A Minibinder for Human Kaiso

The surface covered by this binder lies at the C-terminal end of a segment of Kaiso, a human transcriptional regulator. It consists of a helical patch of hydrophobic and acidic side chains, followed by a short tail.

The target sequence is: GSMESRKLISATDIQYSGSLLNSLNEQRGHGLFCDVTVIVEDRKFRAHKNILSASSTYFHQLFSVAGQVVELSFIRAEIFAEILNYIYSSKIVRVRSDLLDELIKSGQLLGVKFIAELGVPLSQ

The starting binder, 90 residues long, is: SGGGYDLDDPEMRRKLAKVFKKYEKALKEALRKGKKEEMEAVLDKILEDTDDRDVQMVLLKMQLLLVKGVKDAKKLKEIIEAILKEVAKQ

The binder's fourth helix lies across target Ser97, Leu100, Asp101, Ile104, Phe114, Glu117 and Leu118, while its N-terminal loop runs beside the tail, Val120 to Gln124. Every residue named here with a number above 90 is the target's, and the rest are the binder's. All structures and changes in binding are computed from modelled interfaces, and none is measured. Each round is compared with the working design, the best found up to that point.

Round 1 makes the replacements Arg53→Tyr in the fourth helix and Ala82→Met in the fifth. Arg53 forms a salt bridge with target Glu117, and Ala82 only grazes Gln124. The pair is favored by the calculation and enters the working design. Tyr53 hydrogen-bonds to Glu117 and rests against Phe114, while Met82 remains peripheral. Tyrosine may suit this spot by serving both a polar and an aromatic neighbor, though neither replacement is tested alone.

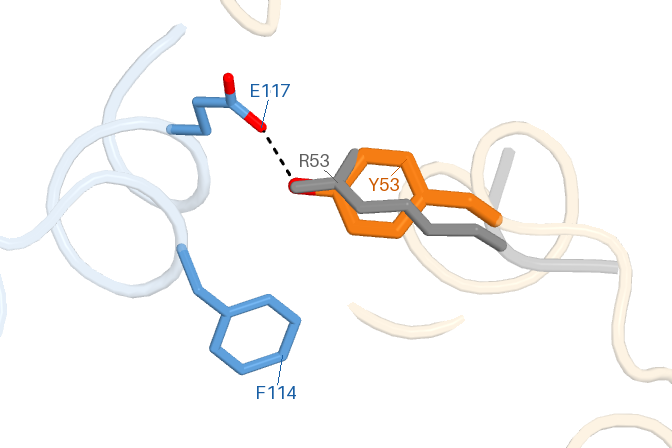
Arg53→Tyr beside Phe114 and Glu117, with the old side chain in gray, the new one in orange and target residues in blue. Here and below, any dashes link polar atoms that lie close in one sampled model; the description keeps to bonds found in a majority of the models.

Round 2 combines Leu7→His, Leu60→Tyr and Lys61→Trp. Leu7, in the loop, touches target Leu122 and Gln124 and makes a backbone hydrogen bond with Ser123. On the fourth helix, Leu60 meets Phe114 and Leu118, and Lys61 lies along Leu122 while hydrogen-bonding to the backbone of Glu117 and Val120. The variant ranks far worse, and the model cannot place it reliably on the target. Losing the lysine's amino group is one plausible cause among the three changes.

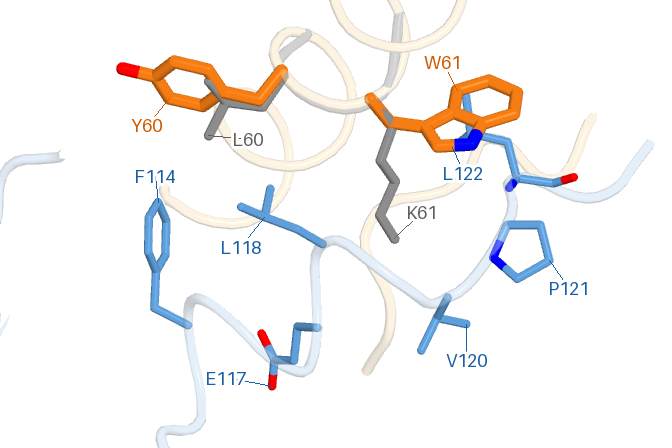
Leu60→Tyr and Lys61→Trp, overlaid on the earlier pose, near target Phe114, Glu117, Leu118 and Leu122.

Round 3 tries Asp6→Glu and Leu64→Ile. Asp6 brushes the end of the target's tail, and Leu64, on the fourth helix, sits against Leu100 and Leu118. Predicted binding is about the same, so the working design stands. Glu6 gains a hydrogen bond to Ser123, while Ile64 keeps Leu118 but loses Leu100. Small gains and losses may cancel.

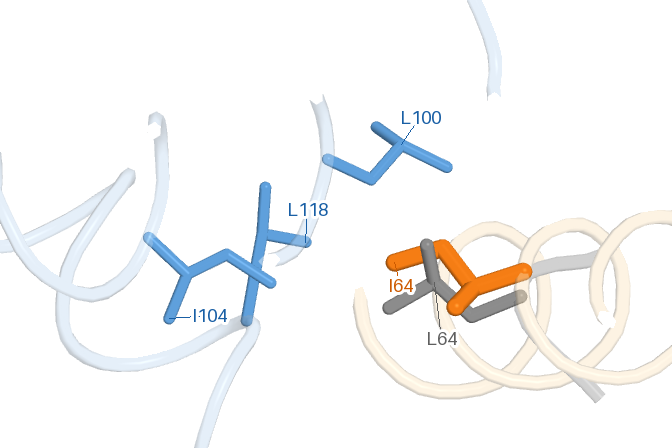
Leu64→Ile beside target Leu100, Ile104 and Leu118.

Round 4 makes the single replacement Leu60→Trp, at the helix position that meets target Phe114 and Leu118. The variant comes out behind in the prediction and is set aside. Tryptophan touches the same residues as leucine, so the contacts do not explain the decline.

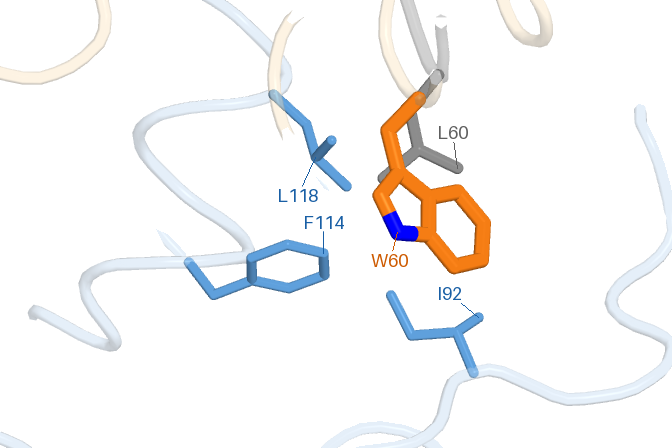
Leu60→Trp with target Ile92, Phe114 and Leu118.

Round 5 brings together Tyr5→Gln, Lys61→Glu and Val67→Leu. Tyr5 hydrogen-bonds through its backbone to target Ser123, Lys61 binds the backbone of Glu117 and Val120, and Val67 touches Ser97. The calculation strongly disfavors the set and yields no dependable complex. Glutamate at 61 would face backbone carbonyl oxygens and acidic Glu117 with a negative charge, a likely mismatch, although the other replacements may contribute.

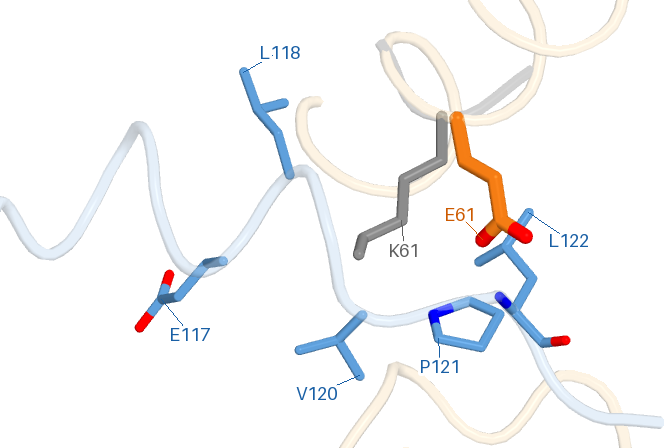
Lys61→Glu, superimposed on the earlier pose, near target Glu117, Val120 and Leu122.

In round 6 the replacement is Met57→Asn. This fourth-helix methionine stretches across target Phe114, Glu117 and Leu118. Predicted binding is weaker. Asn57 only skims Phe114 and Glu117 and no longer reaches Leu118. A short polar side chain probably leaves bare some of the nonpolar surface that methionine covers.

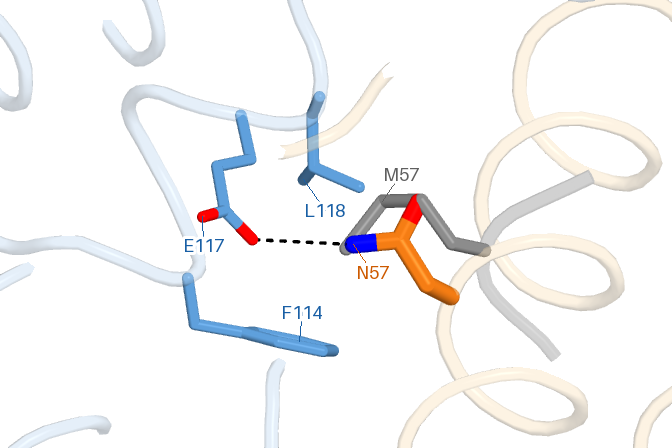
Met57→Asn facing target Phe114, Glu117 and Leu118.

Round 7 changes three residues at the fringe of the interface: Asp6→Tyr, Met62→Ile and Met82→Thr. Asp6 lightly touches target Ser123 and Gln124, Met62 grazes Leu122, and Met82 grazes Gln124. The variant scores above the working design and takes its place. Tyr6 lies against Leu122 and pairs with its backbone, Ile62 stays marginal, and Thr82 makes no lasting contact. The loop also shifts: Tyr5 and Leu7 give up their backbone bonds to Ser123, and Tyr5 settles against Pro121, Ser123 and Gln124. This new fit along the tail may underlie the gain, but no single replacement can be credited.

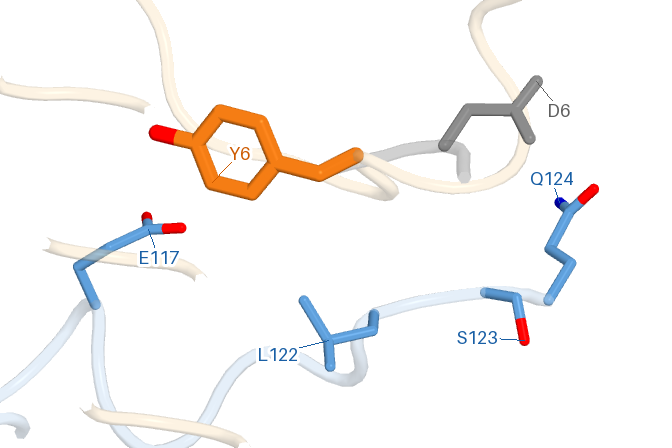
Asp6→Tyr alongside target Leu122, Ser123 and Gln124.

Round 8 tests Tyr5→Arg, Val67→Ala and Lys68→Leu. Tyr5 now covers target Val120, Pro121, Ser123 and Gln124. On the fourth helix, Val67 touches Ser97 and Lys68 forms a salt bridge with Asp101. The design falls far behind in the prediction. Arg5 trades the tail for a salt bridge with Glu117, Ala67 loses hold of Ser97, and Leu68 cannot pair with Asp101. The new charge pair apparently fails to repay losses at both ends of the site.

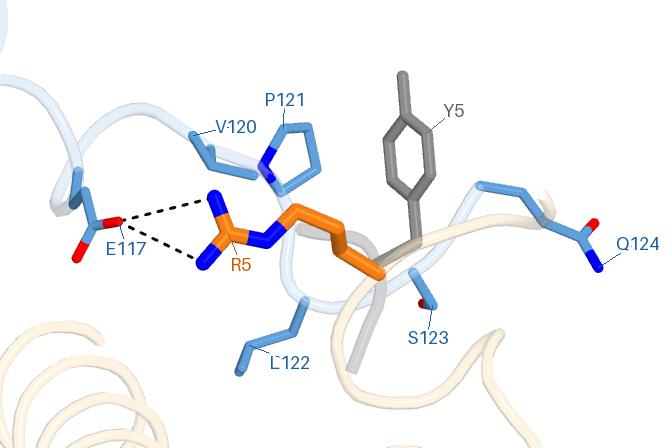
Tyr5→Arg near target Glu117 and the tail from Val120 to Gln124.

Round 9 makes only Gly3→Leu, at a loop residue that scarcely reaches target Glu117. The variant ranks far worse, with no trustworthy placement on the target. So faint a contact does not account for this. The loop may need glycine's flexibility, or may lack room for a side chain here.

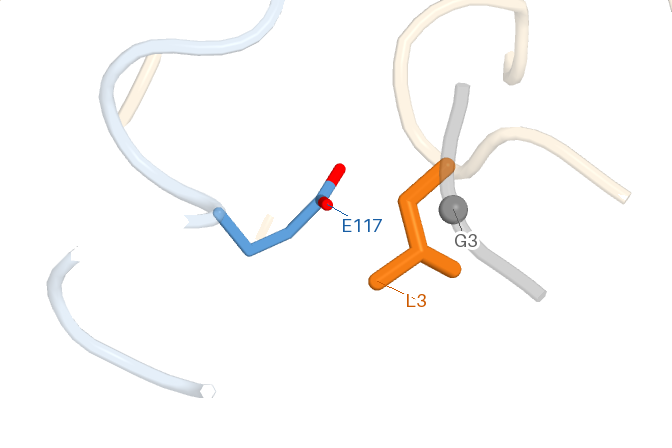
Gly3→Leu near target Glu117.

Round 10 alters the loop with Tyr5→Phe, Tyr6→Leu and Asp8→Asn. Tyr5 spreads over the target's tail, Tyr6 pairs with Leu122, and Asp8 touches Ser123 and hydrogen-bonds to the backbone of Gln124. Predicted binding is much weaker. Phe5 now contacts only Leu122, Leu6 just brushes it, and Asn8 has no steady partner. The unchanged Leu7 also loses Leu122, suggesting that these modest changes together dislodge the loop.

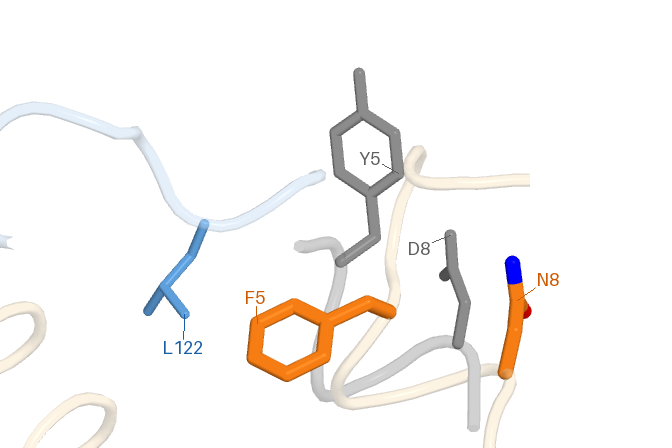
Tyr5→Phe and Asp8→Asn near target Leu122, with the old binder overlaid on the new pose.

Round 11 takes Tyr5→Phe by itself, removing just the hydroxyl from the ring that covers target Val120, Pro121, Ser123 and Gln124. The variant scores below the working design. Phe5 keeps the rest of the tail but loses Val120, and Lys61 no longer leans on Glu117 and Leu118. The hydroxyl may help seat the ring, although it has no evident hydrogen bond of its own.

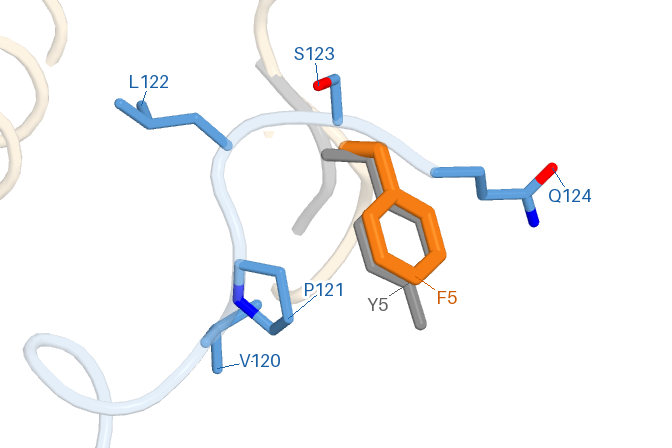
Tyr5→Phe against target Val120, Pro121, Ser123 and Gln124.

Round 12 examines Lys61→Leu. In the working design, this lysine lies against target Glu117, Leu118 and Leu122, hydrogen-bonds to the backbone of Glu117 and Val120, and forms a salt bridge with Glu117. The replacement is heavily disfavored by the calculation, which finds no convincing binding arrangement. Leucine offers hydrocarbon but no charge or side-chain hydrogen bonds. Together with the tryptophan and glutamate variants, this points to the amino group as an anchor where the target's helix gives way to its tail.

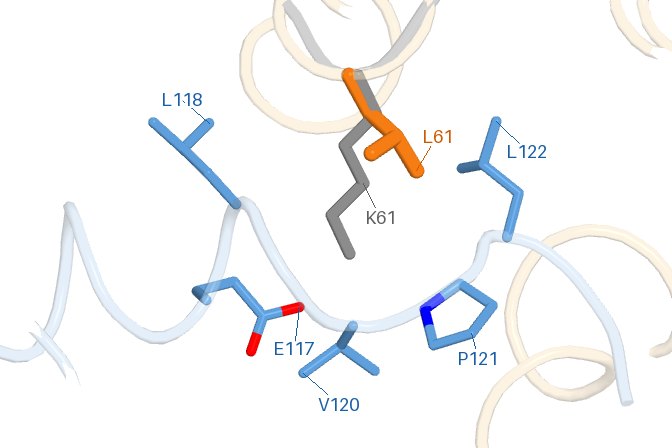
Lys61→Leu, placed on the earlier pose, among target Glu117, Leu118, Val120 and Leu122.

Round 13 returns to Leu60→Trp, now in a binder carrying Tyr6, Ile62 and Thr82. Leu60 still touches target Phe114 and Leu118. The variant comes out ahead in the prediction, and Trp60 joins the working design. The tryptophan contacts Phe114 alone, and Met57 also lets go of Leu118. These contacts do not explain why the outcome reverses that of round 4. The intervening replacements may have changed how the large ring is accommodated, so its value appears to depend on the surrounding design.

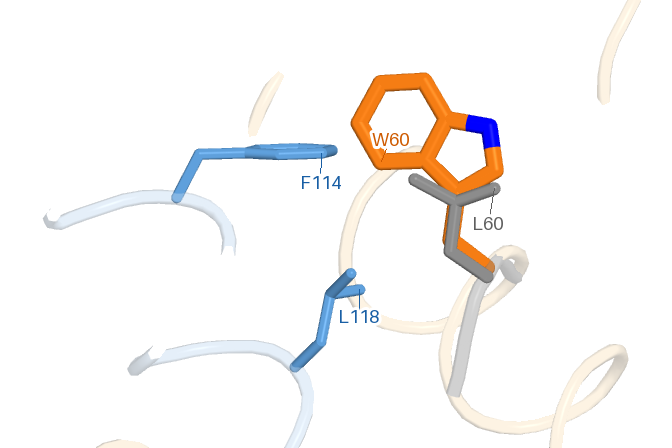
Leu60→Trp beside target Phe114 and Leu118.

Round 14 pairs Tyr5→Leu with Leu7→Val. Tyr5 covers much of the target's tail, and Leu7 meets Leu122 through both a side-chain contact and a backbone hydrogen bond. The pair ranks worse. Leu5 misses Val120, as phenylalanine did, and Val7 keeps the backbone bond but touches Ser123 instead of Leu122. Tyr6 loses its backbone bond and Lys61 its salt bridge, so the smaller side chains seem to loosen their neighbors as well.

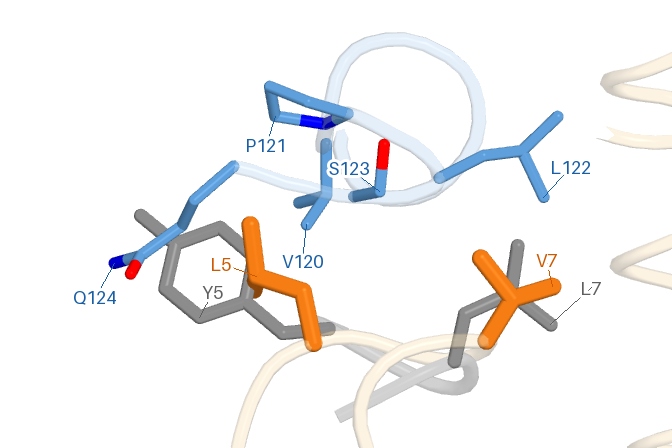
Tyr5→Leu and Leu7→Val along target residues Val120 to Gln124.

Round 15 combines Leu7→Val, Asp8→Ser and Met57→Gln. Leu7 holds target Leu122, Asp8 meets Ser123 and Gln124, and Met57 lies on Phe114 and Glu117. The variant scores far below the working design. Val7 moves its backbone bond to Ser123, Ser8 bonds to the backbone of Gln124, and Gln57 keeps methionine's partners while adding a hydrogen bond to the backbone of Phe114. Tyr5, however, loses its side-chain contacts with Val120, Pro121 and Ser123. The new hydrogen bonds probably cannot offset a displaced loop.

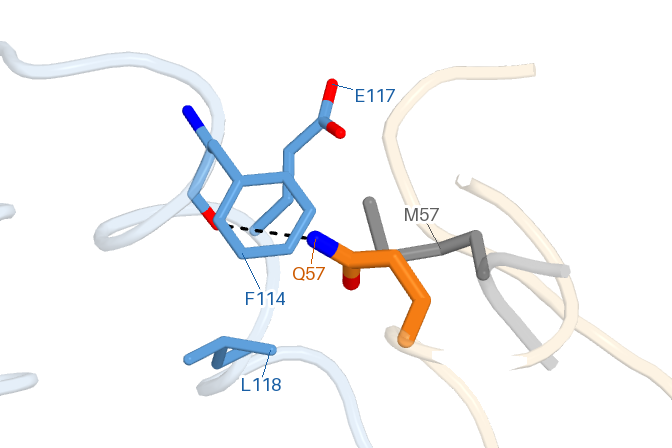
Met57→Gln facing target Phe114, Glu117 and Leu118.

Round 16 introduces Tyr53→Ile, Leu64→Thr and Ile79→Val. Tyr53 by now only grazes target Phe114, Leu64 sits on Leu100 and Leu118, and Ile79 reaches Leu122 from the fifth helix. Predicted binding is far weaker, and the complex cannot be modelled with confidence. All three side chains shrink, and threonine puts a hydroxyl against the target's leucines, so lost hydrophobic contact is a reasonable inference.

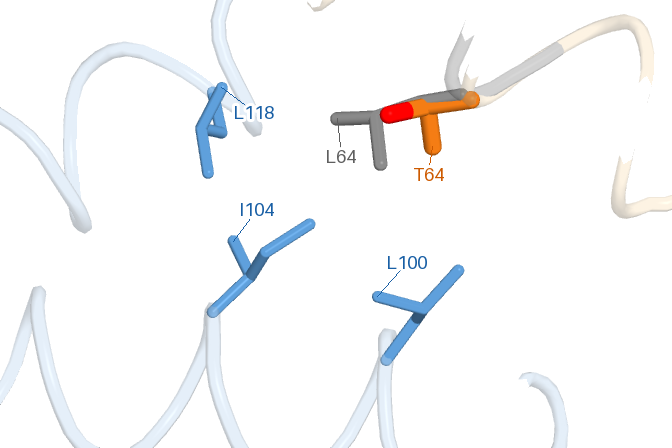
Leu64→Thr near target Leu100, Ile104 and Leu118.

Round 17 makes Leu7→Arg, Met57→Lys and Ile79→Leu. Leu7 and Ile79 both touch target Leu122, and Met57 covers Phe114 and Glu117. The combination ranks far worse and gives no reliable bound structure. Charged groups beside Leu122 and Phe114 may be costly to bury, even with Glu117 nearby, but the individual effects cannot be separated.

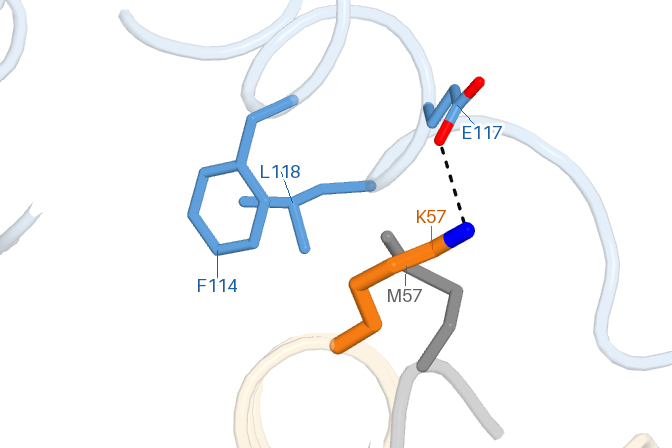
Met57→Lys near target Phe114, Glu117 and Leu118.

Round 18 isolates Leu7→Val, at the loop residue that rests on target Leu122 and pairs with its backbone. The calculation strongly disfavors it and leaves the binder's position uncertain. Valine is shorter and branches closer to the backbone, which may spoil the fit to the tail. The penalty is milder alongside Tyr5→Leu in round 14, so its size evidently depends on the rest of the loop.

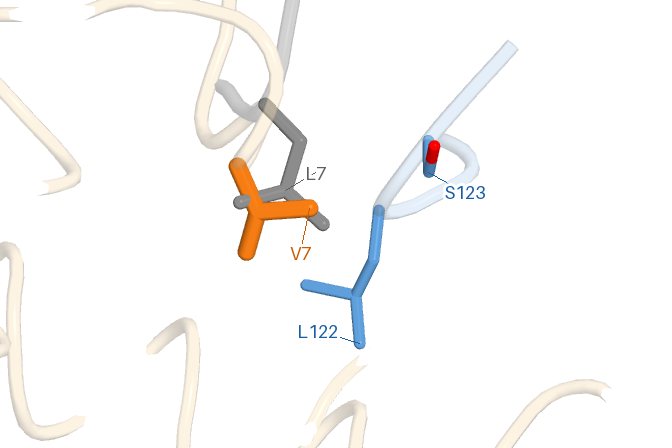
Leu7→Val beside target Leu122 and Ser123.

The best design is the one from round 13. It ranks far better than the start, has a confidently predicted interface, and carries Asp6→Tyr, Arg53→Tyr, Leu60→Trp, Met62→Ile and Ala82→Thr.

Its sequence is: SGGGYYLDDPEMRRKLAKVFKKYEKALKEALRKGKKEEMEAVLDKILEDTDDYDVQMVLWKIQLLLVKGVKDAKKLKEIIETILKEVAKQ

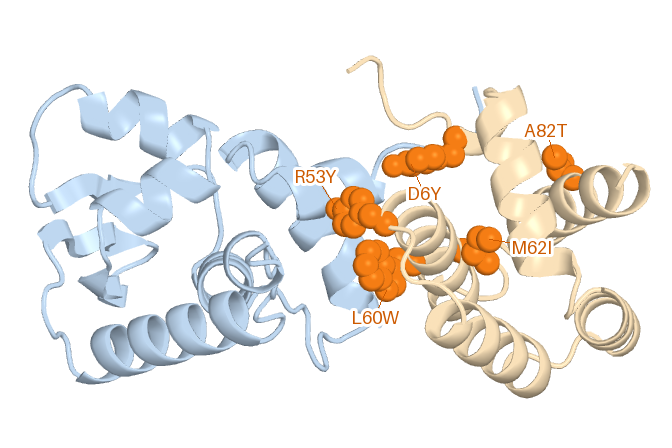
The final complex, with the target in pale blue, the binder in pale orange and the side chains that differ from the start as orange spheres.

Against this surface of Kaiso, the predictions favor a helix over the hydrophobic patch and a closely fitted loop along the tail. On the helix, they favor lysine at 61 to engage target Glu117 and the nearby backbone, and a long nonpolar side chain such as methionine at 57 over Phe114. Tryptophan at 60 helps only in the later design, with Tyr6, Ile62 and Thr82 present. Leu64 against target Leu100 and Leu118, Val67 against Ser97, and Lys68 paired with Asp101 complete this face, though they are changed only in combinations, and isoleucine seems tolerable at 64.

Along the tail, the predictions favor glycine at 3, tyrosine at 5 over target Val120 and Pro121, and leucine at 7. Binder Tyr6 and Leu7 pair with the backbone of target Leu122, whose side chain also meets binder Val58 and Ile79, while Asp8 holds the tail's end. The calculation weighs against removing the amino group at 61, placing polar or charged residues at 57, adding bulk at 3 and trimming the side chains at 5 and 7, even conservatively.